Fitting a helical minibinder to a Klebsiella LuxR-type protein

A binder at this site faces two kinds of chemistry at once: a helical patch of phenylalanines and leucines, and neighbouring loops of asparagines and charged residues. Covering greasy surface is generally favourable, whereas polar groups that lose their water need new partners. The target is an HTH luxR-type domain-containing protein from Klebsiella.

Target sequence: MLNIVIKNNNQFFNLGFHFLLQKFFPEYLFSTQFAASLNERAVRDADVVVLDLCRGEEFVCHPELLNRKQGLLIGLIARQNQRGRGALPLCLKDMVFIGRDENLAQVMDKIKLSWILTSPSAKEKLTYRCDSCPHRKLSPQQRVIAAEIYQGLTVNTIARKLSLCNKTVFAHKRLIMSKFQLRNDLDLVLLLRYMDNARCADRR

Starting binder, 75 residues: SEAQMLRDVEEALQFLVNHARELYPEVPEEVKRDIMELPRSPEDAERKIRLFREFFPGFAEVADQMLELLFRRTQ

Predicted complex (target, then binder):
Amino acid sequence: MLNIVIKNNNQFFNLGFHFLLQKFFPEYLFSTQFAASLNERAVRDADVVVLDLCRGEEFVCHPELLNRKQGLLIGLIARQNQRGRGALPLCLKDMVFIGRDENLAQVMDKIKLSWILTSPSAKEKLTYRCDSCPHRKLSPQQRVIAAEIYQGLTVNTIARKLSLCNKTVFAHKRLIMSKFQLRNDLDLVLLLRYMDNARCADRR
Amino acid sequence: SEAQMLRDVEEALQFLVNHARELYPEVPEEVKRDIMELPRSPEDAERKIRLFREFFPGFAEVADQMLELLFRRTQ
């Protein structure tokens, strides 16, 4: 029996993903838990963790994964990134990225190879590696600007509220989007929602 | 909401077709495109799931599960 935790609230997608796992790994019995958000207890007991990632989320720390046991970590993304992601946060170092646009042969090869190469090294997560973790952060000023964007304020209104010129607010917004490889304002809002929820749920 | 449900069905069908298409190379591209487009209504979503079931028979079980879920969500 393999315990699978899937962070995703699309019930139709979850049926499809579960079916593919059963179809292509029939030698395993799966116990699957679906959740809109992960908790540390569910992750600790999971043999397979599947994260439905918004764009940019792969660059942010996922502290709920630090107590993950040996197993498979899968990140579901809208499209495979052909240019690579650079350094990942330490908690995502062993993540297998699966694009929703990938064909079955590509997905199967990735999962089978990752399953064969899975090692017990994950049990040795270092408690003080935050100093060396290359996760991406907002600067203090960027956090202030991001909070206002998240509330729905325009660049012009934010600039007036913070006593900054419009060009300065716009430049910070562009730097935020570049830092997390975001394409548009929707990507930014979704990432900021993730960052807000993770901070509130995890690090009180 | 109905709009979110239709997007959820679209995402699931796109995922399944994209991962299953090599097993069914003779399925016409226009059929795959129709299945993968955003459904316009719950009735259109049902039609697309049934079309998926027809042209991807190895996936009939999951198509039937999706139909059951769609029925529950439209009550």

All structures here, and all gains or losses in binding, are computed rather than measured. Each mutant makes two replacements in the current lead, initially the starting binder, and is compared with it. Replacements carry forward only when a mutant takes the lead. Residues belong to the binder unless marked as the target's.

Q: V9 and L70 both rest against target F12. True or false: V9->Y + L70->F is predicted to cost binding.

A: True, and the predicted loss is large. Both new rings only graze target F12. They may be too bulky to settle where the aliphatic side chains sit, though this pair cannot show which is responsible.

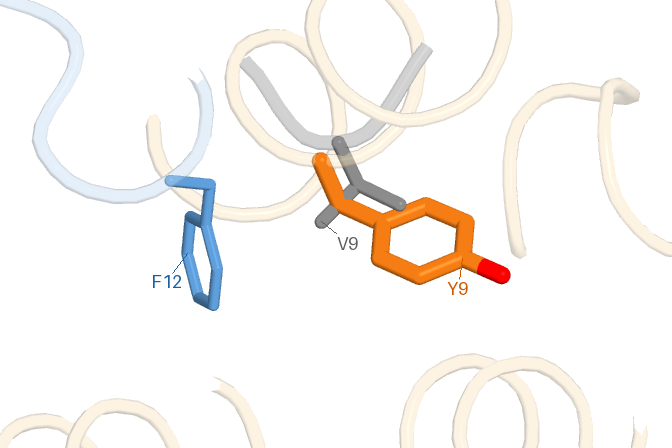
V9->Y beside target F12, with the old side chain gray, the new one orange and the target blue. Each close-up shows one of several predicted models, with close polar atoms joined by dashes; only those that persist from model to model count as bonds in the text.

Q: M5 touches target F12, and E22 hydrogen-bonds to target N103. Is predicted binding lost with M5->V + E22->V?

A: No, it is preserved. V5 still reaches target F12, and V22 lies against target N103 without the hydrogen bond, which suggests that this bond contributes little.

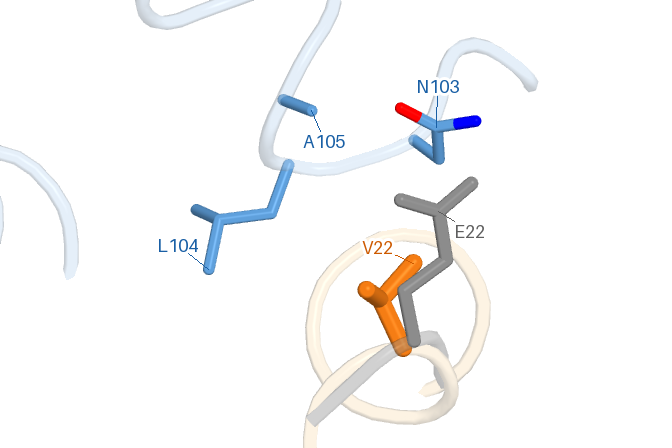
E22->V with target N103, L104 and A105.

Q: E22 bonds to target N103, while L69 covers target Q11, F12 and L15. Does E22->L + L69->Y tend to improve or spoil modelled binding?

A: It seems to do neither. L22 stays against target N103, and Y69 keeps target Q11 and F12 but lets go of L15. Both positions appear to have some latitude.

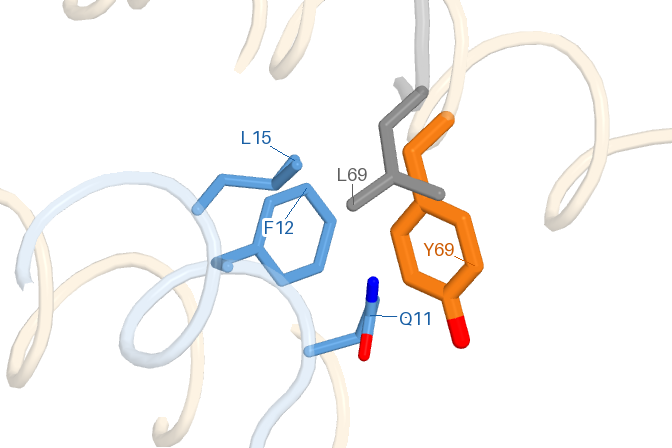
L69->Y with target Q11, F12 and L15.

Q: N18 bonds to the backbone of target R100 and touches target D101; E61 grazes target F19. Weaker or stronger in prediction: the binder with N18->Y + E61->N?

A: Neither. Y18 bonds to the backbone of target D101 and lies along the loop through N103, while N61 remains marginal. One backbone bond may simply substitute for another.

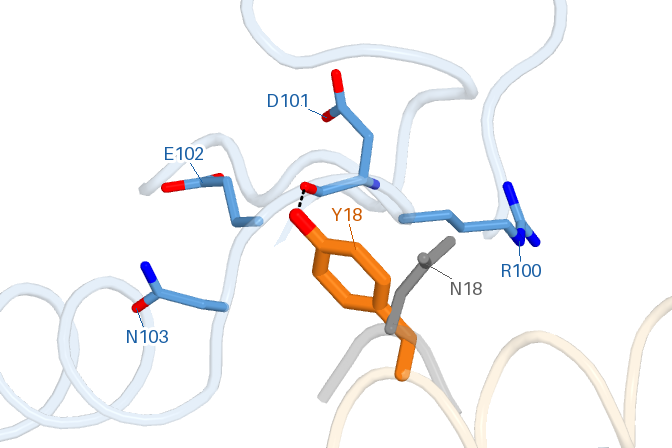
N18->Y with target R100, D101, E102 and N103.

Q: H19 contacts target L20, E102, L104 and V107, bonding to the backbones of E102 and L104; E22 bonds to target N103. True or false: H19->I + E22->D is predicted to cost binding.

A: False; predicted binding improves, and this mutant becomes the current lead. I19 gives up both hydrogen bonds but keeps target L20, L104 and V107, while D22 hardly reaches target N103. That aliphatic cluster probably suits isoleucine better than a polar imidazole, although the two replacements are not separated.

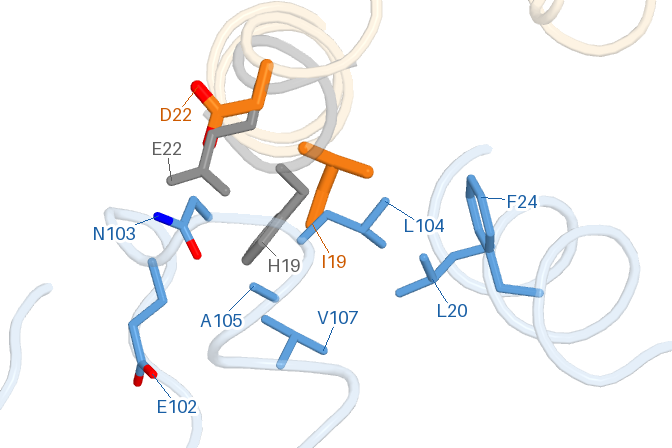
H19->I + E22->D with target L20, E102, N103, L104 and V107.

Q: E61 skims target F19, and R73 hydrogen-bonds to target Q11. Is computed binding lost with E61->D + R73->Y?

A: No, it holds. D61 stays peripheral, and Y73 exchanges the hydrogen bond for contact with target F12, perhaps an even trade.

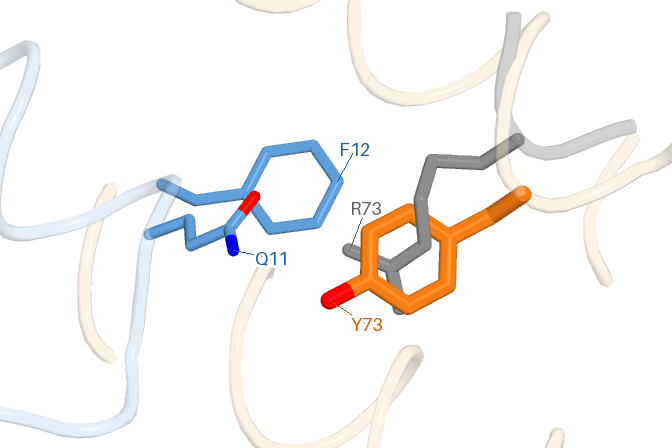
R73->Y with target Q11 and F12.

Q: D8 touches target N10 and bonds to it through its own backbone; L70 meets target F12. Would D8->E + L70->F be expected to improve or spoil binding?

A: Apparently neither. E8 keeps the bond, which needs no particular side chain, and both new residues touch target F12. Since F70 is tolerated here, V9->Y becomes the likelier cause of the first mutant's loss.

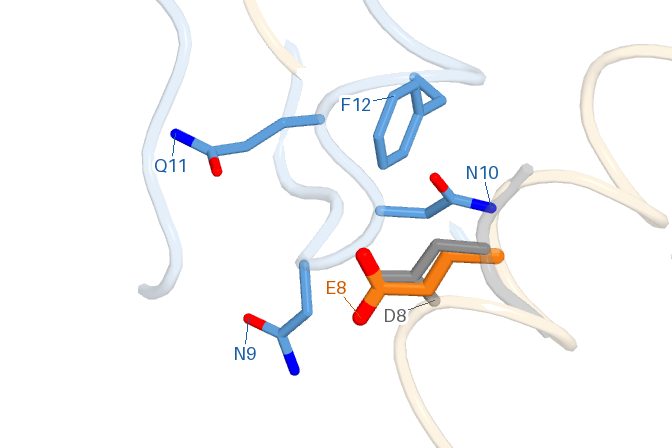
D8->E with target N9, N10, Q11 and F12.

Q: F15 sits on target F13 and F17, and F59 on target F19 and F24. Weaker or stronger in the model: the binder with F15->Y + F59->I?

A: Neither. Y15 adds target L20 and R100, and I59 keeps both partners, while I19 slips off target V107. The extra contacts bring no net gain, possibly because the replacements offset each other.

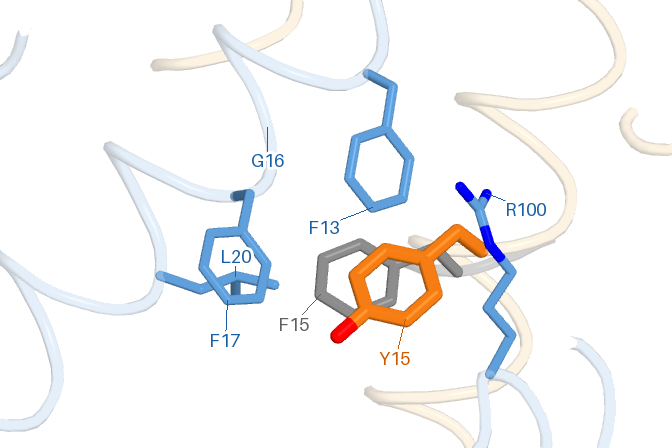
F15->Y with target F13, F17, L20 and R100.

Q: Again F15 meets target F13 and F17, and F59 meets target F19 and F24. True or false: F15->A + F59->H is predicted to cost binding.

A: True; predicted binding falls sharply. A15 reaches only target F13, H59 finds no lasting contact, and L16, L23 and V62 each lose a partner. Stripping hydrophobic cover from two aromatic patches is the likely cause, with each replacement's share unknown.

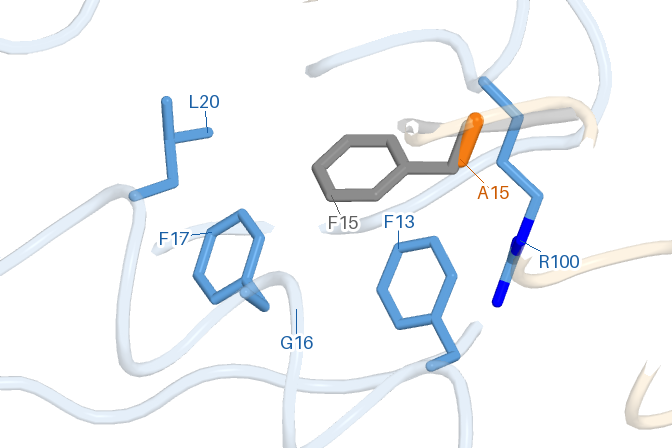
F15->A with target F13, F17, L20 and R100.

Q: M5 touches target F12, and A12 nestles against target F12 and F13. Is modelled binding lost with M5->L + A12->M?

A: Yes, it declines. L5 keeps its contact. M12 extends to target G16, which binder L16 no longer touches, and V62 loses target L15. A long side chain at this close approach may wedge the helices apart, though A12->M is not tested alone.

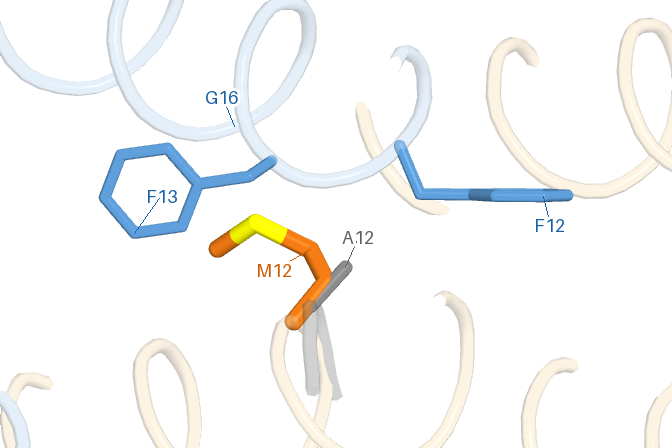
A12->M with target F12, F13 and G16.

Q: D22 brushes target N103, and L23 lies against target F24 and L104. Does D22->N + L23->F tend to improve or spoil predicted binding?

A: It tends to spoil it. Both new residues keep the same partners, so the contacts explain little. I19 does lose target V107, hinting that the larger ring disturbs its neighbour one helical turn away.

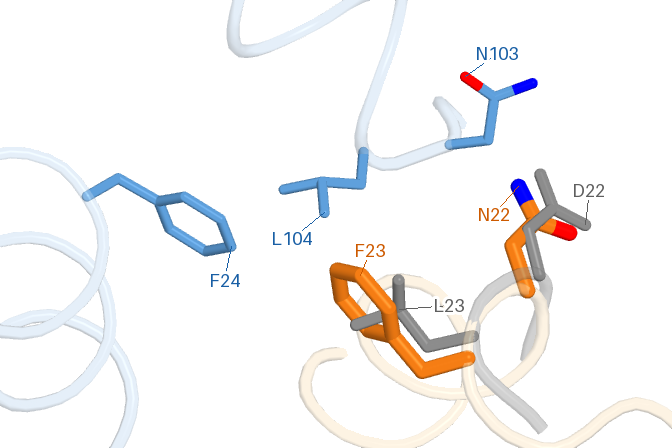
D22->N + L23->F with target F24, N103 and L104.

Q: E11 bonds to target N10 and forms a salt bridge with target R100, but sits near the like charge of target D52. F15 touches target F13 and F17. Weaker or stronger in prediction: the binder with E11->Y + F15->L?

A: Neither. Y11 touches target F13 and hydrogen-bonds to target D52 and R100; L15 meets target F13, L20 and R100. Relief of repulsion and new bonds may repay the lost salt bridge.

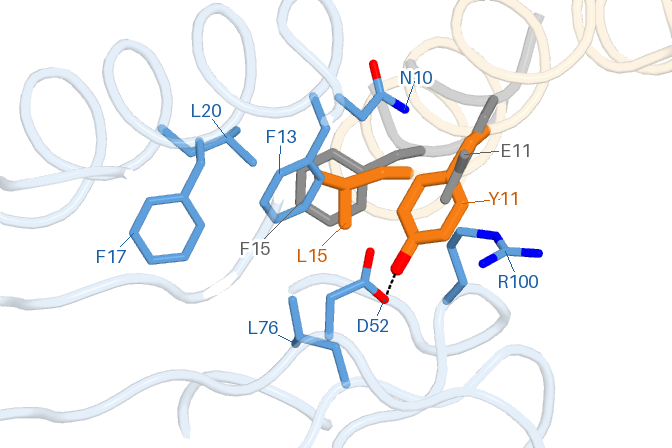
E11->Y + F15->L with target N10, F13, F17, L20, D52 and R100.

Q: M5 rests on target F12, and F15 on target F13 and F17. True or false: M5->I + F15->V is expected to cost binding.

A: False; predicted binding is retained. I5 keeps target F12, and V15 touches target F13 and R100. Like leucine before it, valine suggests that position 15 can manage without a ring.

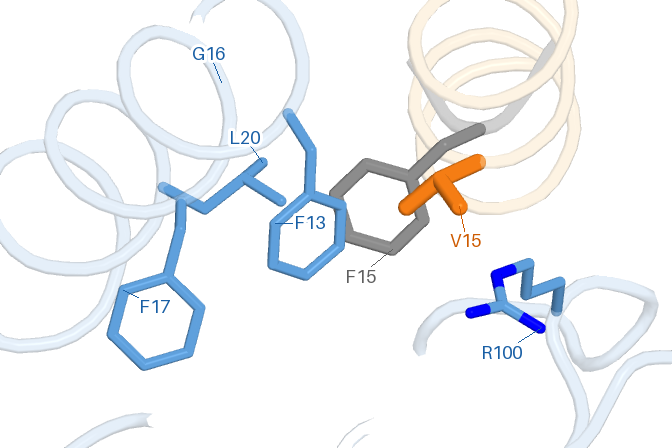
F15->V with target F13, F17, L20 and R100.

Q: M5 meets target F12, and I19 fits among target L20, L104 and V107. Is computed binding lost with M5->L + I19->Q?

A: Yes, it drops. L5 still meets target F12. Q19 bonds to the backbone of target E102 and keeps L20, but leaves L104 and V107. As with histidine, a polar bond seems poor compensation in a greasy cluster, although M5->L may contribute.

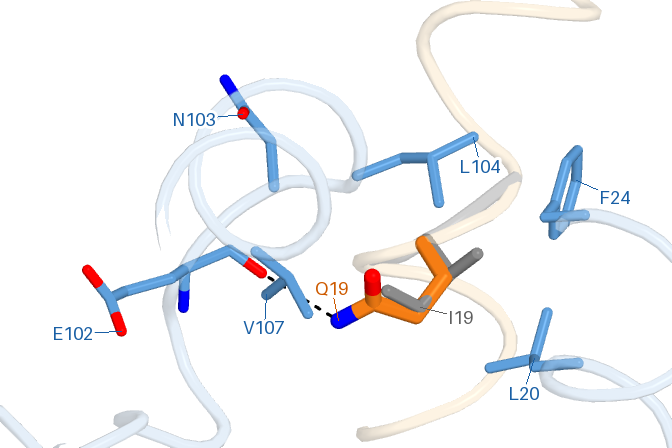
I19->Q with target L20, E102, L104 and V107.

Q: D8 engages target N10, and I19 contacts target L20, L104 and V107. Is D8->E + I19->Y likely to improve or spoil modelled binding?

A: It tends to spoil it. E8 keeps its hold on target N10. Y19 trades target V107 for F24, which binder L23 and F59 both lose. Since D8->E is tolerated in an earlier mutant, the tyrosine probably fits poorly, suggesting that shape matters as well as hydrophobicity.

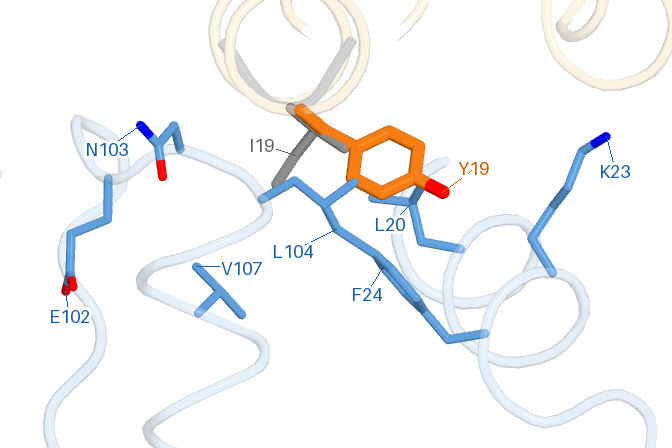
I19->Y with target L20, F24, L104 and V107.

Q: F15 lies on target F13 and F17, while F71 has no consistent target contact. Weaker or stronger in the model: the binder with F15->Y + F71->Y?

A: Stronger, and this mutant becomes the current lead. Y15 spans target F13, F17, L20 and R100, while Y71 stays off the interface. N18 and I19 gain bonds to the backbones of target E102 and L104, respectively. Tyrosine plausibly suits this border between greasy helix and polar loop. However, F15->Y gives no gain alongside F59->I, so either that replacement masks its benefit or Y71 helps indirectly.

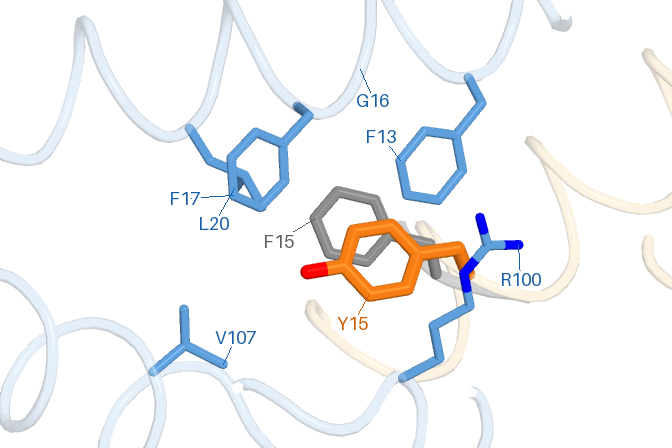
F15->Y with target F13, F17, L20, R100 and V107.

Q: The backbone of D8 bonds to target N10; N18 touches target D101 and bonds to the backbones of target R100 and E102. True or false: D8->N + N18->Q is predicted to cost binding.

A: False; predicted binding is about the same. N8 and Q18 reproduce these contacts, so neither the charge at position 8 nor the exact length of the amide at 18 seems critical.

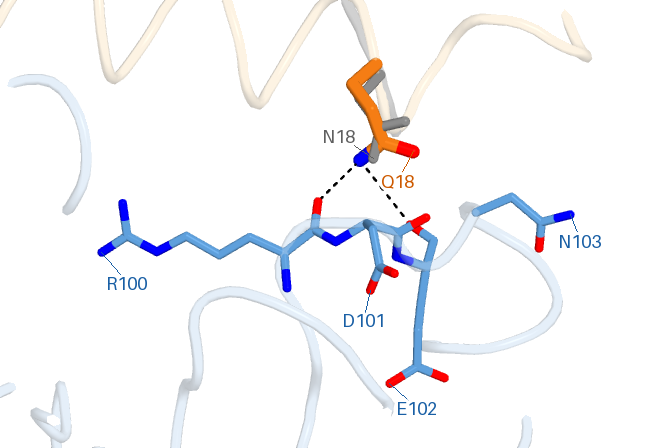
N18->Q with target R100, D101, E102 and N103.

Q: E61 only skirts target F19, and L70 leans on target F12. Is modelled binding lost with E61->Y + L70->M?

A: No, it is preserved. Y61 settles against target F19 and M70 keeps target F12, but I19 loses target N103, V107 and its bond to L104. A gain in one place may cancel a loss in another.

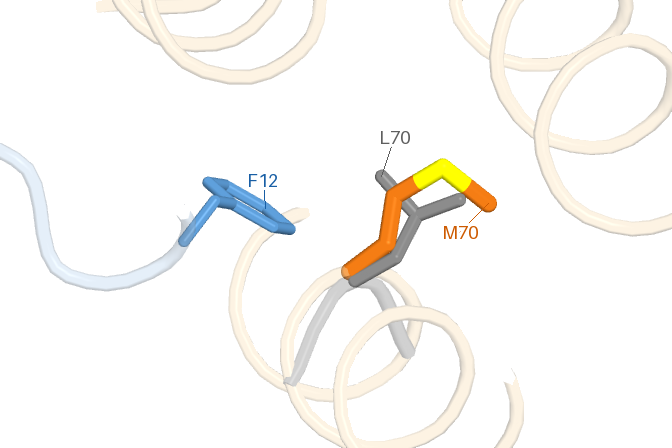
L70->M with target F12.

The best design overall carries F15->Y + H19->I + E22->D + F71->Y. It is predicted to bind far better than the starting binder, and its interface is modelled with confidence.

Final sequence: SEAQMLRDVEEALQYLVNIARDLYPEVPEEVKRDIMELPRSPEDAERKIRLFREFFPGFAEVADQMLELLYRRTQ

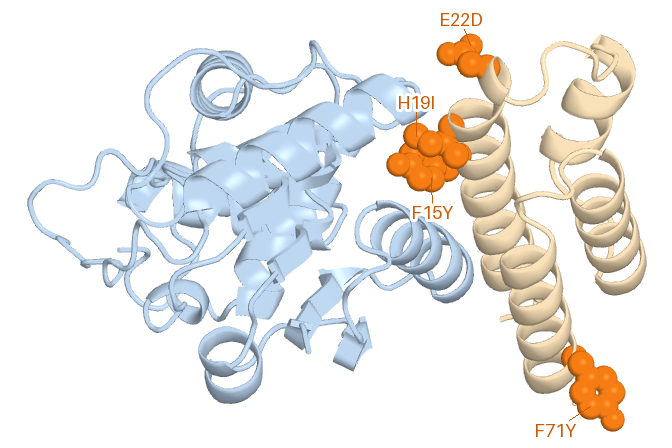
The final complex, with the target pale blue, the binder pale orange and the side chains that differ from the start as orange spheres.

The predictions favor a binder whose first helix covers the target's hydrophobic patch and follows the adjoining loop. Position 19 does best with isoleucine, a branched aliphatic side chain, against target L20, L104 and V107; designs with histidine, glutamine or tyrosine there fare worse. Position 15 accepts several hydrophobic side chains, with tyrosine reaching from target F13 to R100 in the best design. An amide at 18 suits the target's loop backbone, and phenylalanine or isoleucine at 59 covers target F19.

The predictions also favor keeping V9 and A12 compact against target F12, and leucine at 23 against target L104. They caution against extra bulk at those positions and against pairing alanine at 15 with histidine at 59, though all these lessons come from paired replacements. Positions 8, 11, 61, 69 and 73 are more forgiving, and adding contacts there brings no predicted gain in these mutants.